The target is a bacterial transposase IS200-like domain-containing protein.

Target sequence: MRIQHLNHSTYQHQYHIVWGTRGRRKILQSYVLPELKKSLHNTCKKYPTLWIDTVNTDQDHVHLQMGIPPNITVADAVQKLKACSSFALQKRFKFIREIYLEKDGIWSVGYFSSTIGLNETQLRKYIQWQGKRDKPRQFKLF

Starting minibinder: QEYSEIEIEIRVLELALADPDLAEFFMENYAVPVPDPGAEDDEYYEDENSEEYKFELFLKGLEFRLIDAEKELAQ

The two are predicted to dock like this:
Amino acid sequence: MRIQHLNHSTYQHQYHIVWGTRGRRKILQSYVLPELKKSLHNTCKKYPTLWIDTVNTDQDHVHLQMGIPPNITVADAVQKLKACSSFALQKRFKFIREIYLEKDGIWSVGYFSSTIGLNETQLRKYIQWQGKRDKPRQFKLF
Amino acid sequence: QEYSEIEIEIRVLELALADPDLAEFFMENYAVPVPDPGAEDDEYYEDENSEEYKFELFLKGLEFRLIDAEKELAQ
């Protein structure tokens, strides 16, 4: 009797999450990024059902591709990630503490998230929506 | 020619980044801005509550997703 291959799937809702620095301050310099990534991963150690797939930044934005299980809201996950990273960066980097005169943290309010990869379905809905208005644009996907 | 799901996503992302009307449609219909529960009184950065800022943040998200999607395709 042959042993079947075990298919092991971990159910996770994948999210793309973006937020910015308070006041659009360009604090996310290359030498800051290791501590930022460490603090975000440390949040996932405290809440081990969270899983970060990728971290991207520019000088004033953070982007996460991550898994969040259905029993945790995106807002709660983001709140934890923002709180932990704000504390870590302010503890490590004096210039960050000097920029932010108030103790509200280093991140701006709010964030955007999406669970859906973009595909032809959403584009077709846009074309249909345009067609109900006026002259629809012509799109050539390839 | 048949294109993979990731190739299609990359092309749709490129189209949205080139066309603000398409990007705005995507934001309004497929992205969900969720307020931070503890930050409703941030008066010092009022322009960060504007619709322009929310759209800027969404566009940055598309840019970052495109970067990741291109890396996935290269694997």
């Amino acid at each position: 009797m042959r042993i079947q291959h075990l298919n092991h799937s971990t159910y996770q809702h994948q999210y793309h999450i973006v937020w910015g620095t308070r006041g659009r301050r360009k604090i996310l310099q290359s030498y800051v990024l290791p501590e930022l990534k460490k603090s975000l991963h440390n949040t996932c150690k405290k809440y081990p059902t969270l899983w970060i797939d990728t971290v991207n930044t520019d000088q004033d934005h953070v982007h996460l591709q991550m898994g969040i299980p259905p029993n945790i809201t995106v807002a709660d996950a983001v709140q934890k990630l923002k709180a932990c990273s704000s504390f870590a960066l302010q503890k490590r980097f004096k210039f960050i503490r000097e920029i932010y005169l108030e103790k509200d943290g280093i991140w701006s309010v709010g964030y955007f998230s999406s669970t859906i990869g973009l595909n032809e379905t959403q584009l077709r809905k846009y074309i249909q929506w345009q067609g109900k208005r006026d002259k629809p644009r012509q799109f050539k996907l390839f | 020619q048949e294109y993979s799901e990731i190739e299609i996503e990359i092309r749709v992302l490129e189209l949205a980044l080139a066309d603000p009307d398409l990007a705005e449609f995507f934001m309004e219909n497929y992205a969900v801005p969720v307020p931070d529960p503890g930050a409703e009184d941030d008066e010092y950065y009022e322009d960060e509550n504007s619709e322009e800022y929310k759209f800027e943040l969404f566009l940055k998200g598309l840019e970052f997703r495109l970067i990741d999607a291109e890396k996935e395709l290269a694997q």

All structures here are predicted, and each effect comes from comparing modelled interfaces rather than from measurement.

The first mutant was Val12His, in the binder's first helix, where valine lay against the target's Leu118 and Asn119. Computed binding went down sharply. The mutant could not be placed reliably, but a larger, polar ring probably suits this snug contact poorly.

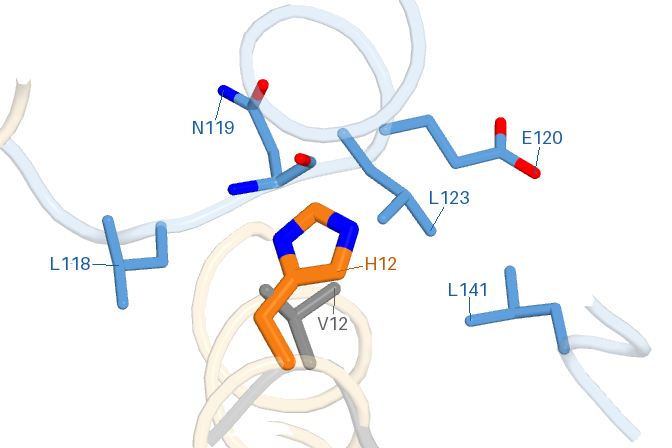
Val12His laid onto the earlier pose near target Leu118 and Asn119, with the old side chain gray, the new one orange and target residues blue. In every panel, a dashed line is a polar contact in that particular model; some don't hold up in repeat predictions, and the text doesn't count them.

Asp19Ser replaced a loop aspartate that formed a salt bridge with the target's Arg137. Computed binding went down. The binding mode became uncertain, perhaps because neutral serine cannot supply that charge pairing.

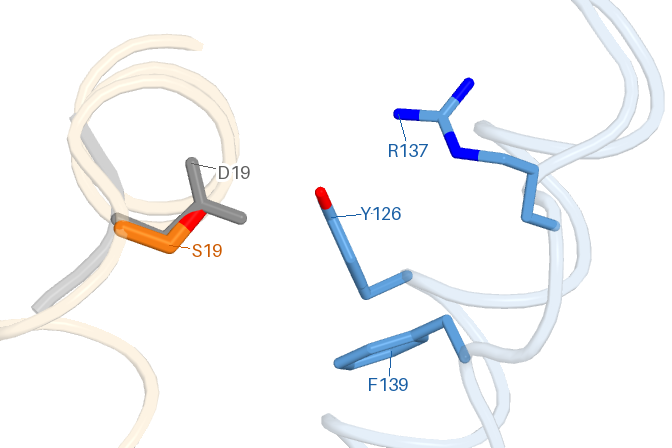
Asp19Ser beside target Tyr126, Arg137 and Phe139.

Tyr3Glu changed a residue near the binder's N-terminus that rested on the target's Phe142. Computed binding held level. Glutamate only grazed Phe142, suggesting that this aromatic contact was dispensable, and the starting design remained the incumbent.

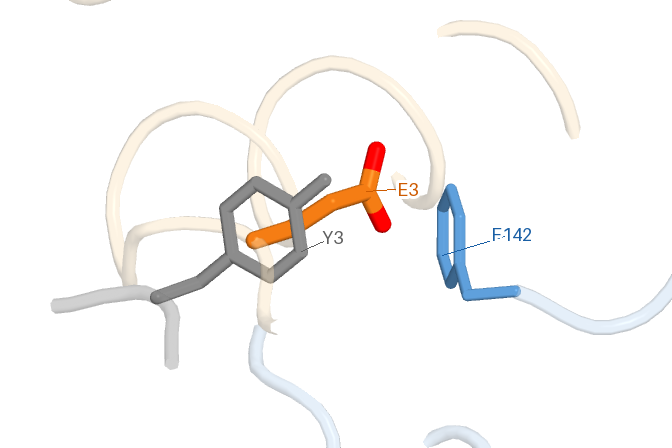
Tyr3Glu beside target Phe142.

In the binder's fourth helix, Arg65Glu replaced an arginine that touched the target's His16 and hydrogen-bonded to its Gln65. Down went computed binding. No dependable pose emerged, though glutamate plausibly lacks the reach and hydrogen-bond donors needed here.

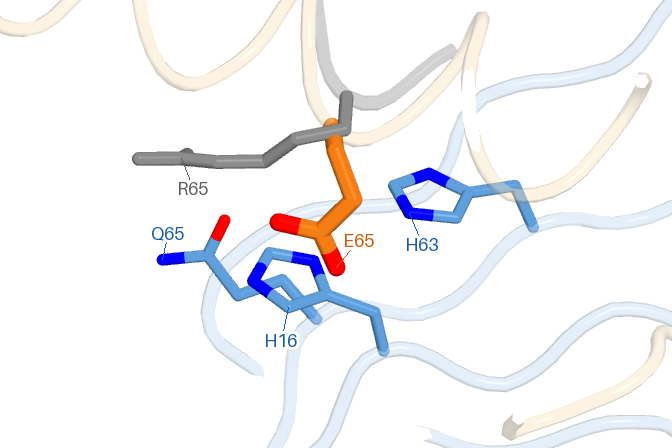
Arg65Glu laid onto the earlier pose near target His16, His63 and Gln65.

Leu13Phe altered a first-helix leucine that met the target's Leu118. The result was a steep drop in computed binding. With no trustworthy pose the cause is uncertain, but the rigid ring may not fit where leucine did.

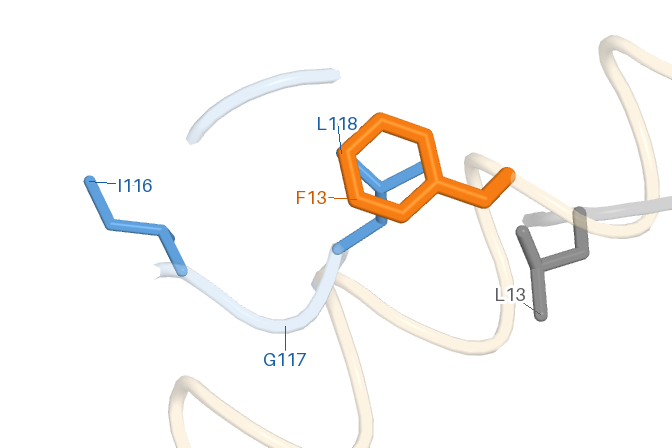
Leu13Phe laid onto the earlier pose near target Ile116, Gly117 and Leu118.

Asp47Tyr, in the third helix, replaced an aspartate salt-bridged to the target's Arg24. Computed binding went up, and this mutant became the incumbent. Tyrosine both hydrogen-bonded to Arg24 and lay against it. Arginine offers a broad surface as well as a charge, which the ring probably exploited.

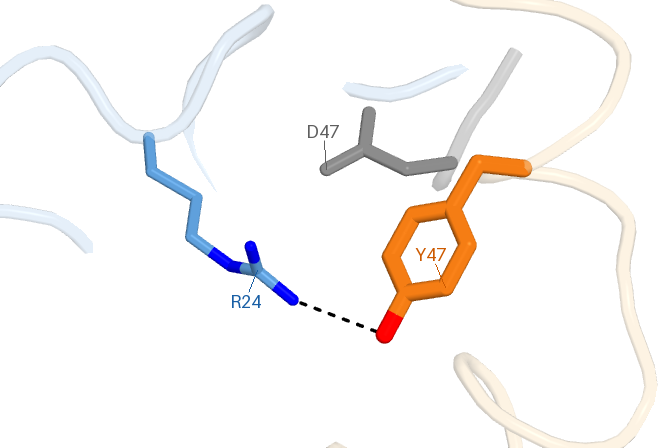
Asp47Tyr beside target Arg24.

Asp21Asn and Glu24Tyr came together in the second helix. Asp21 had brushed the target's Tyr126, Arg137, Gln138 and Phe139, while Glu24 paired with Arg137 and touched Phe139. Computed binding hardly moved, and neither replacement was kept. Asn21 skimmed only Tyr126 and Tyr24 found no lasting partner, so the lost salt bridge appeared expendable.

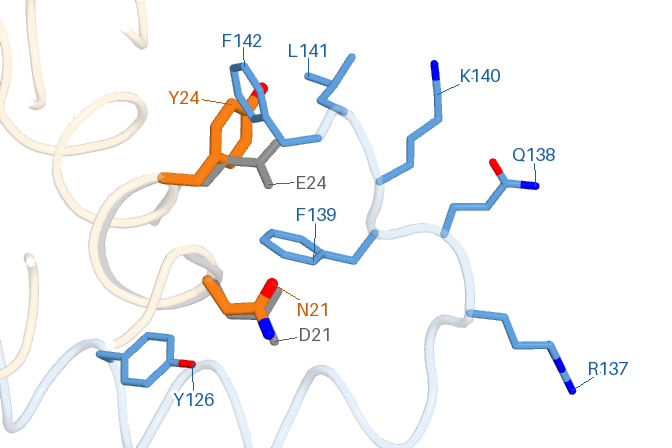
Asp21Asn and Glu24Tyr near target Tyr126, Arg137 and Phe139.

Lys60Asp reversed a fourth-helix charge that paired with the target's Asp58, beside a contact with its His61. Computed binding went down. Aspartate still touched His61, but the salt bridge was gone, and two nearby carboxylates likely repelled each other.

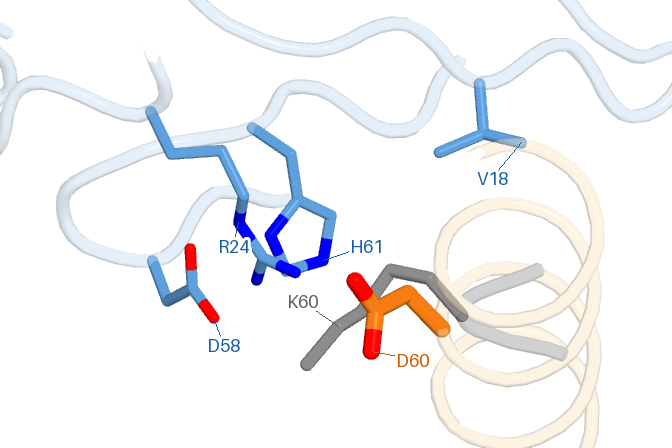
Lys60Asp beside target Asp58 and His61.

In the same helix, Tyr53Gln removed a tyrosine that touched and hydrogen-bonded to the target's Ser108. This mutant lost ground in computed binding. Glutamine merely grazed the target's Arg24, apparently too short to substitute for the ring and its hydroxyl.

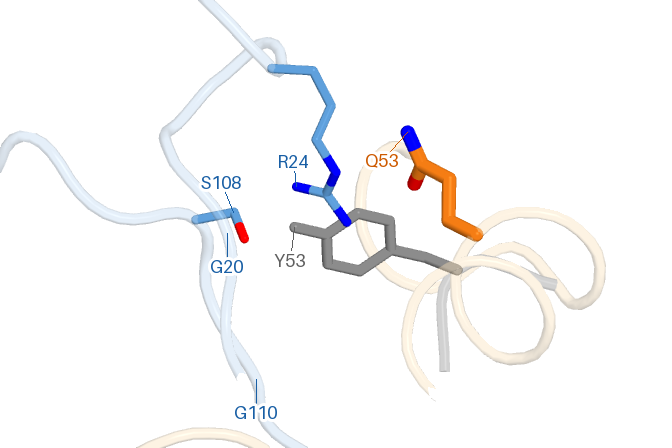
Tyr53Gln near target Arg24 and Ser108.

Asp21Glu was combined with Val34Thr. Asp21 had only light contacts around the target's Tyr126 and Arg137, and Val34, in the binder's strand, lay against the target's Tyr111. Computed binding went up, and both replacements entered the incumbent. Glu21 hydrogen-bonded to Tyr126 and formed salt bridges with the target's Arg133 and Arg137, while Thr34 kept the Tyr111 contact. Glutamate's extra reach is a plausible explanation, although neither replacement was tested alone.

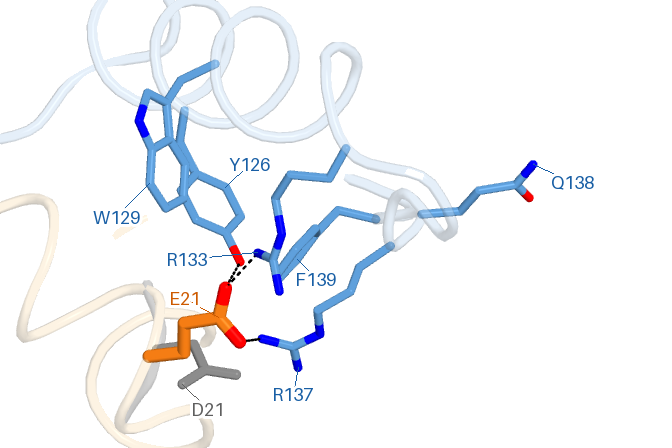
Asp21Glu among target Tyr126, Trp129, Arg133 and Arg137.

Phe58Trp enlarged a fourth-helix ring that rested on the target's Phe112. Up went computed binding, and the tryptophan was carried forward. It retained Phe112 and also reached the target's Ser114, probably covering more of that strand's surface.

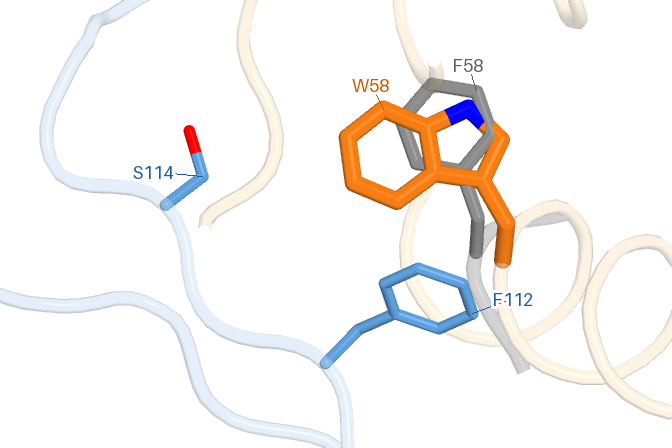
Phe58Trp beside target Phe112 and Ser114.

Pro33Tyr replaced a proline in the binder's strand that had no persistent contact with the target. Computed binding went up by a large margin, giving a new incumbent. Tyrosine lay across the target's Gly110, Tyr111 and Phe112. The binder's Asp36 also gained a backbone hydrogen bond to the target's Val109 and a contact with its Lys82. The ring likely filled unused surface, and removing proline's backbone constraint may have helped the strands pair.

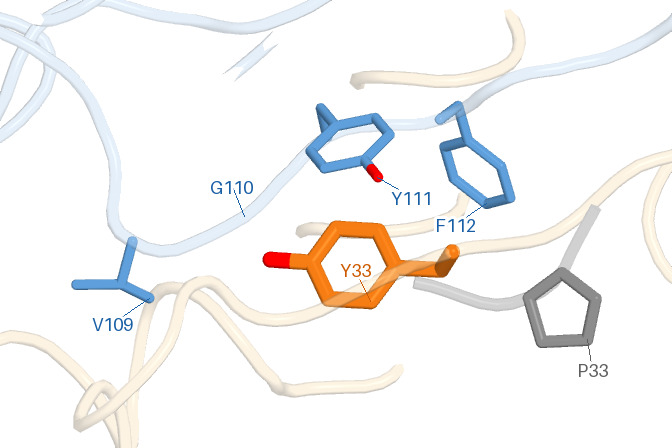
Pro33Tyr beside target Val109, Gly110, Tyr111 and Phe112.

Lys71Glu reversed the charge of a fourth-helix residue that just reached the target's Asn56. Computed binding was essentially unchanged, so the incumbent stood. Glutamate made no steady contact, as expected of a peripheral position.

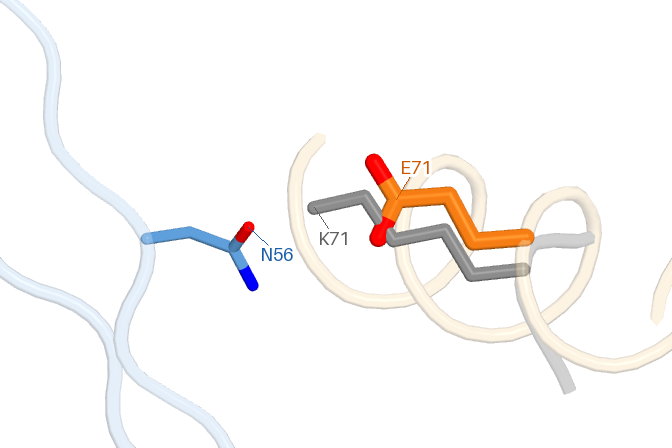
Lys71Glu near target Asn56.

Gly61Met added a side chain where the fourth helix only skimmed the target's Val18 and His63. Computed binding stayed about the same, and glycine was retained. Methionine reached the target's His16, Ile17, Val18 and Phe112, but the binder's Lys60 lost packing against target Asp58, and its Arg65 lost a hydrogen bond to His16. Gains and losses may have cancelled.

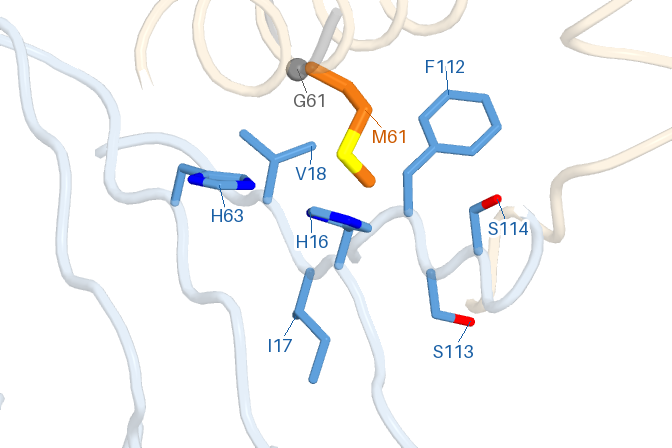
Gly61Met among target His16, Ile17, Val18 and Phe112.

Asp42Leu was paired with Gly61Ile. The loop residue Asp42 had a salt bridge with the target's Arg22 and touched its Val109, while Gly61 lay lightly on Val18 and His63. Computed binding went down. Leu42 met the target's Asp104 and Val109 without the salt bridge, and Ile61 met Val18 and Phe112. The lost charge pair, crowding by branched isoleucine, or both could be responsible.

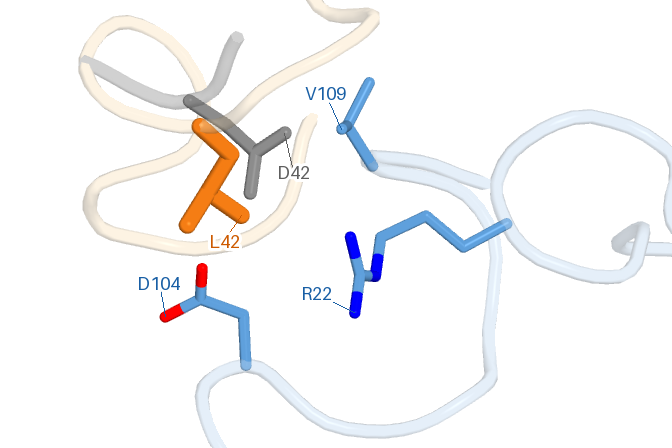
Asp42Leu near target Arg22, Asp104 and Val109.

Tyr44Trp enlarged a loop residue lying on the target's Arg22 and Gly23. It made no real difference to computed binding and was not kept. Tryptophan touched the same residues, so its extra area apparently went unused.

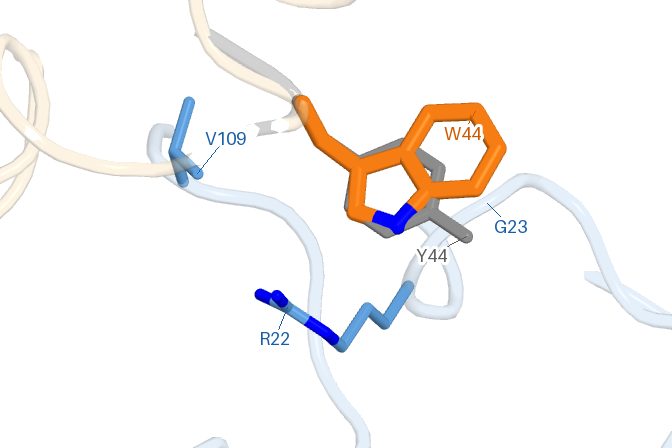
Tyr44Trp near target Arg22, Gly23 and Val109.

Tyr33Phe and Thr34Val removed two hydroxyls from the binder's strand. Tyr33 had covered the target's Gly110, Tyr111 and Phe112, and Thr34 touched Tyr111 and shared a backbone hydrogen bond with it. Computed binding remained level, leaving the incumbent in place. All these contacts survived, suggesting that shape and backbone pairing mattered more than either hydroxyl.

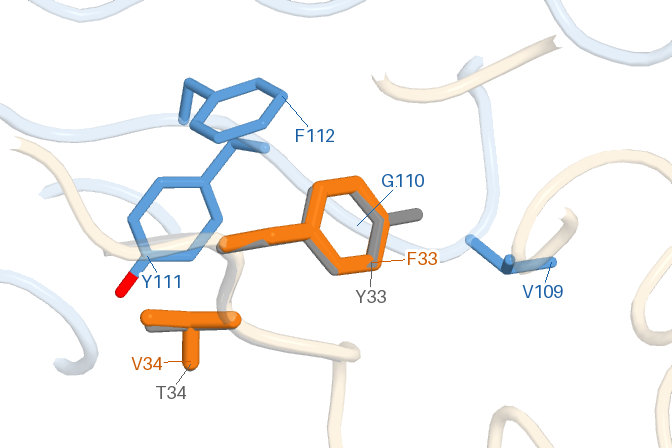
Tyr33Phe and Thr34Val along target Gly110, Tyr111 and Phe112.

The best design carried Asp21Glu, Pro33Tyr, Val34Thr, Asp47Tyr and Phe58Trp. Its computed binding was far above that of the start, and its interface was confidently predicted.

Final sequence: QEYSEIEIEIRVLELALADPELAEFFMENYAVYTPDPGAEDDEYYEYENSEEYKFELWLKGLEFRLIDAEKELAQ

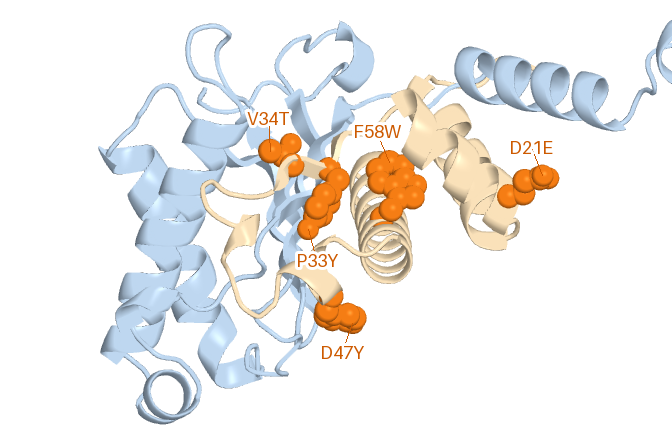
The final complex, with the target pale blue, the binder pale orange and side chains that differ from the start as orange spheres.

The predictions favor a binder that pairs its backbone with the target's stretch from Val109 to Ser113, through binder positions 32, 34 and 36, and covers the area around target Phe112 with aromatic rings. That means tyrosine or phenylalanine rather than proline at binder position 33, and tryptophan at 58. Around the target's Arg24 and Ser108, they favor tyrosines at binder positions 47 and 53.

Among charged residues, the models prefer lysine at binder position 60 opposite target Asp58, arginine at 65 near target His16, and probably glutamate at 21, reaching target Tyr126 and Arg133. Asp19 and possibly Asp42 of the binder are also worth keeping. The binder's Leu22, Phe25, Phe26, Leu57 and Phe64 supply further hydrophobic contacts, though they were never varied.

Near the target's Leu118, the predictions favor valine and leucine at binder positions 12 and 13, where larger rings brought the steepest losses in computed binding. They also argue against acids at positions 60 and 65, and show no benefit from extra bulk at 44 or 61.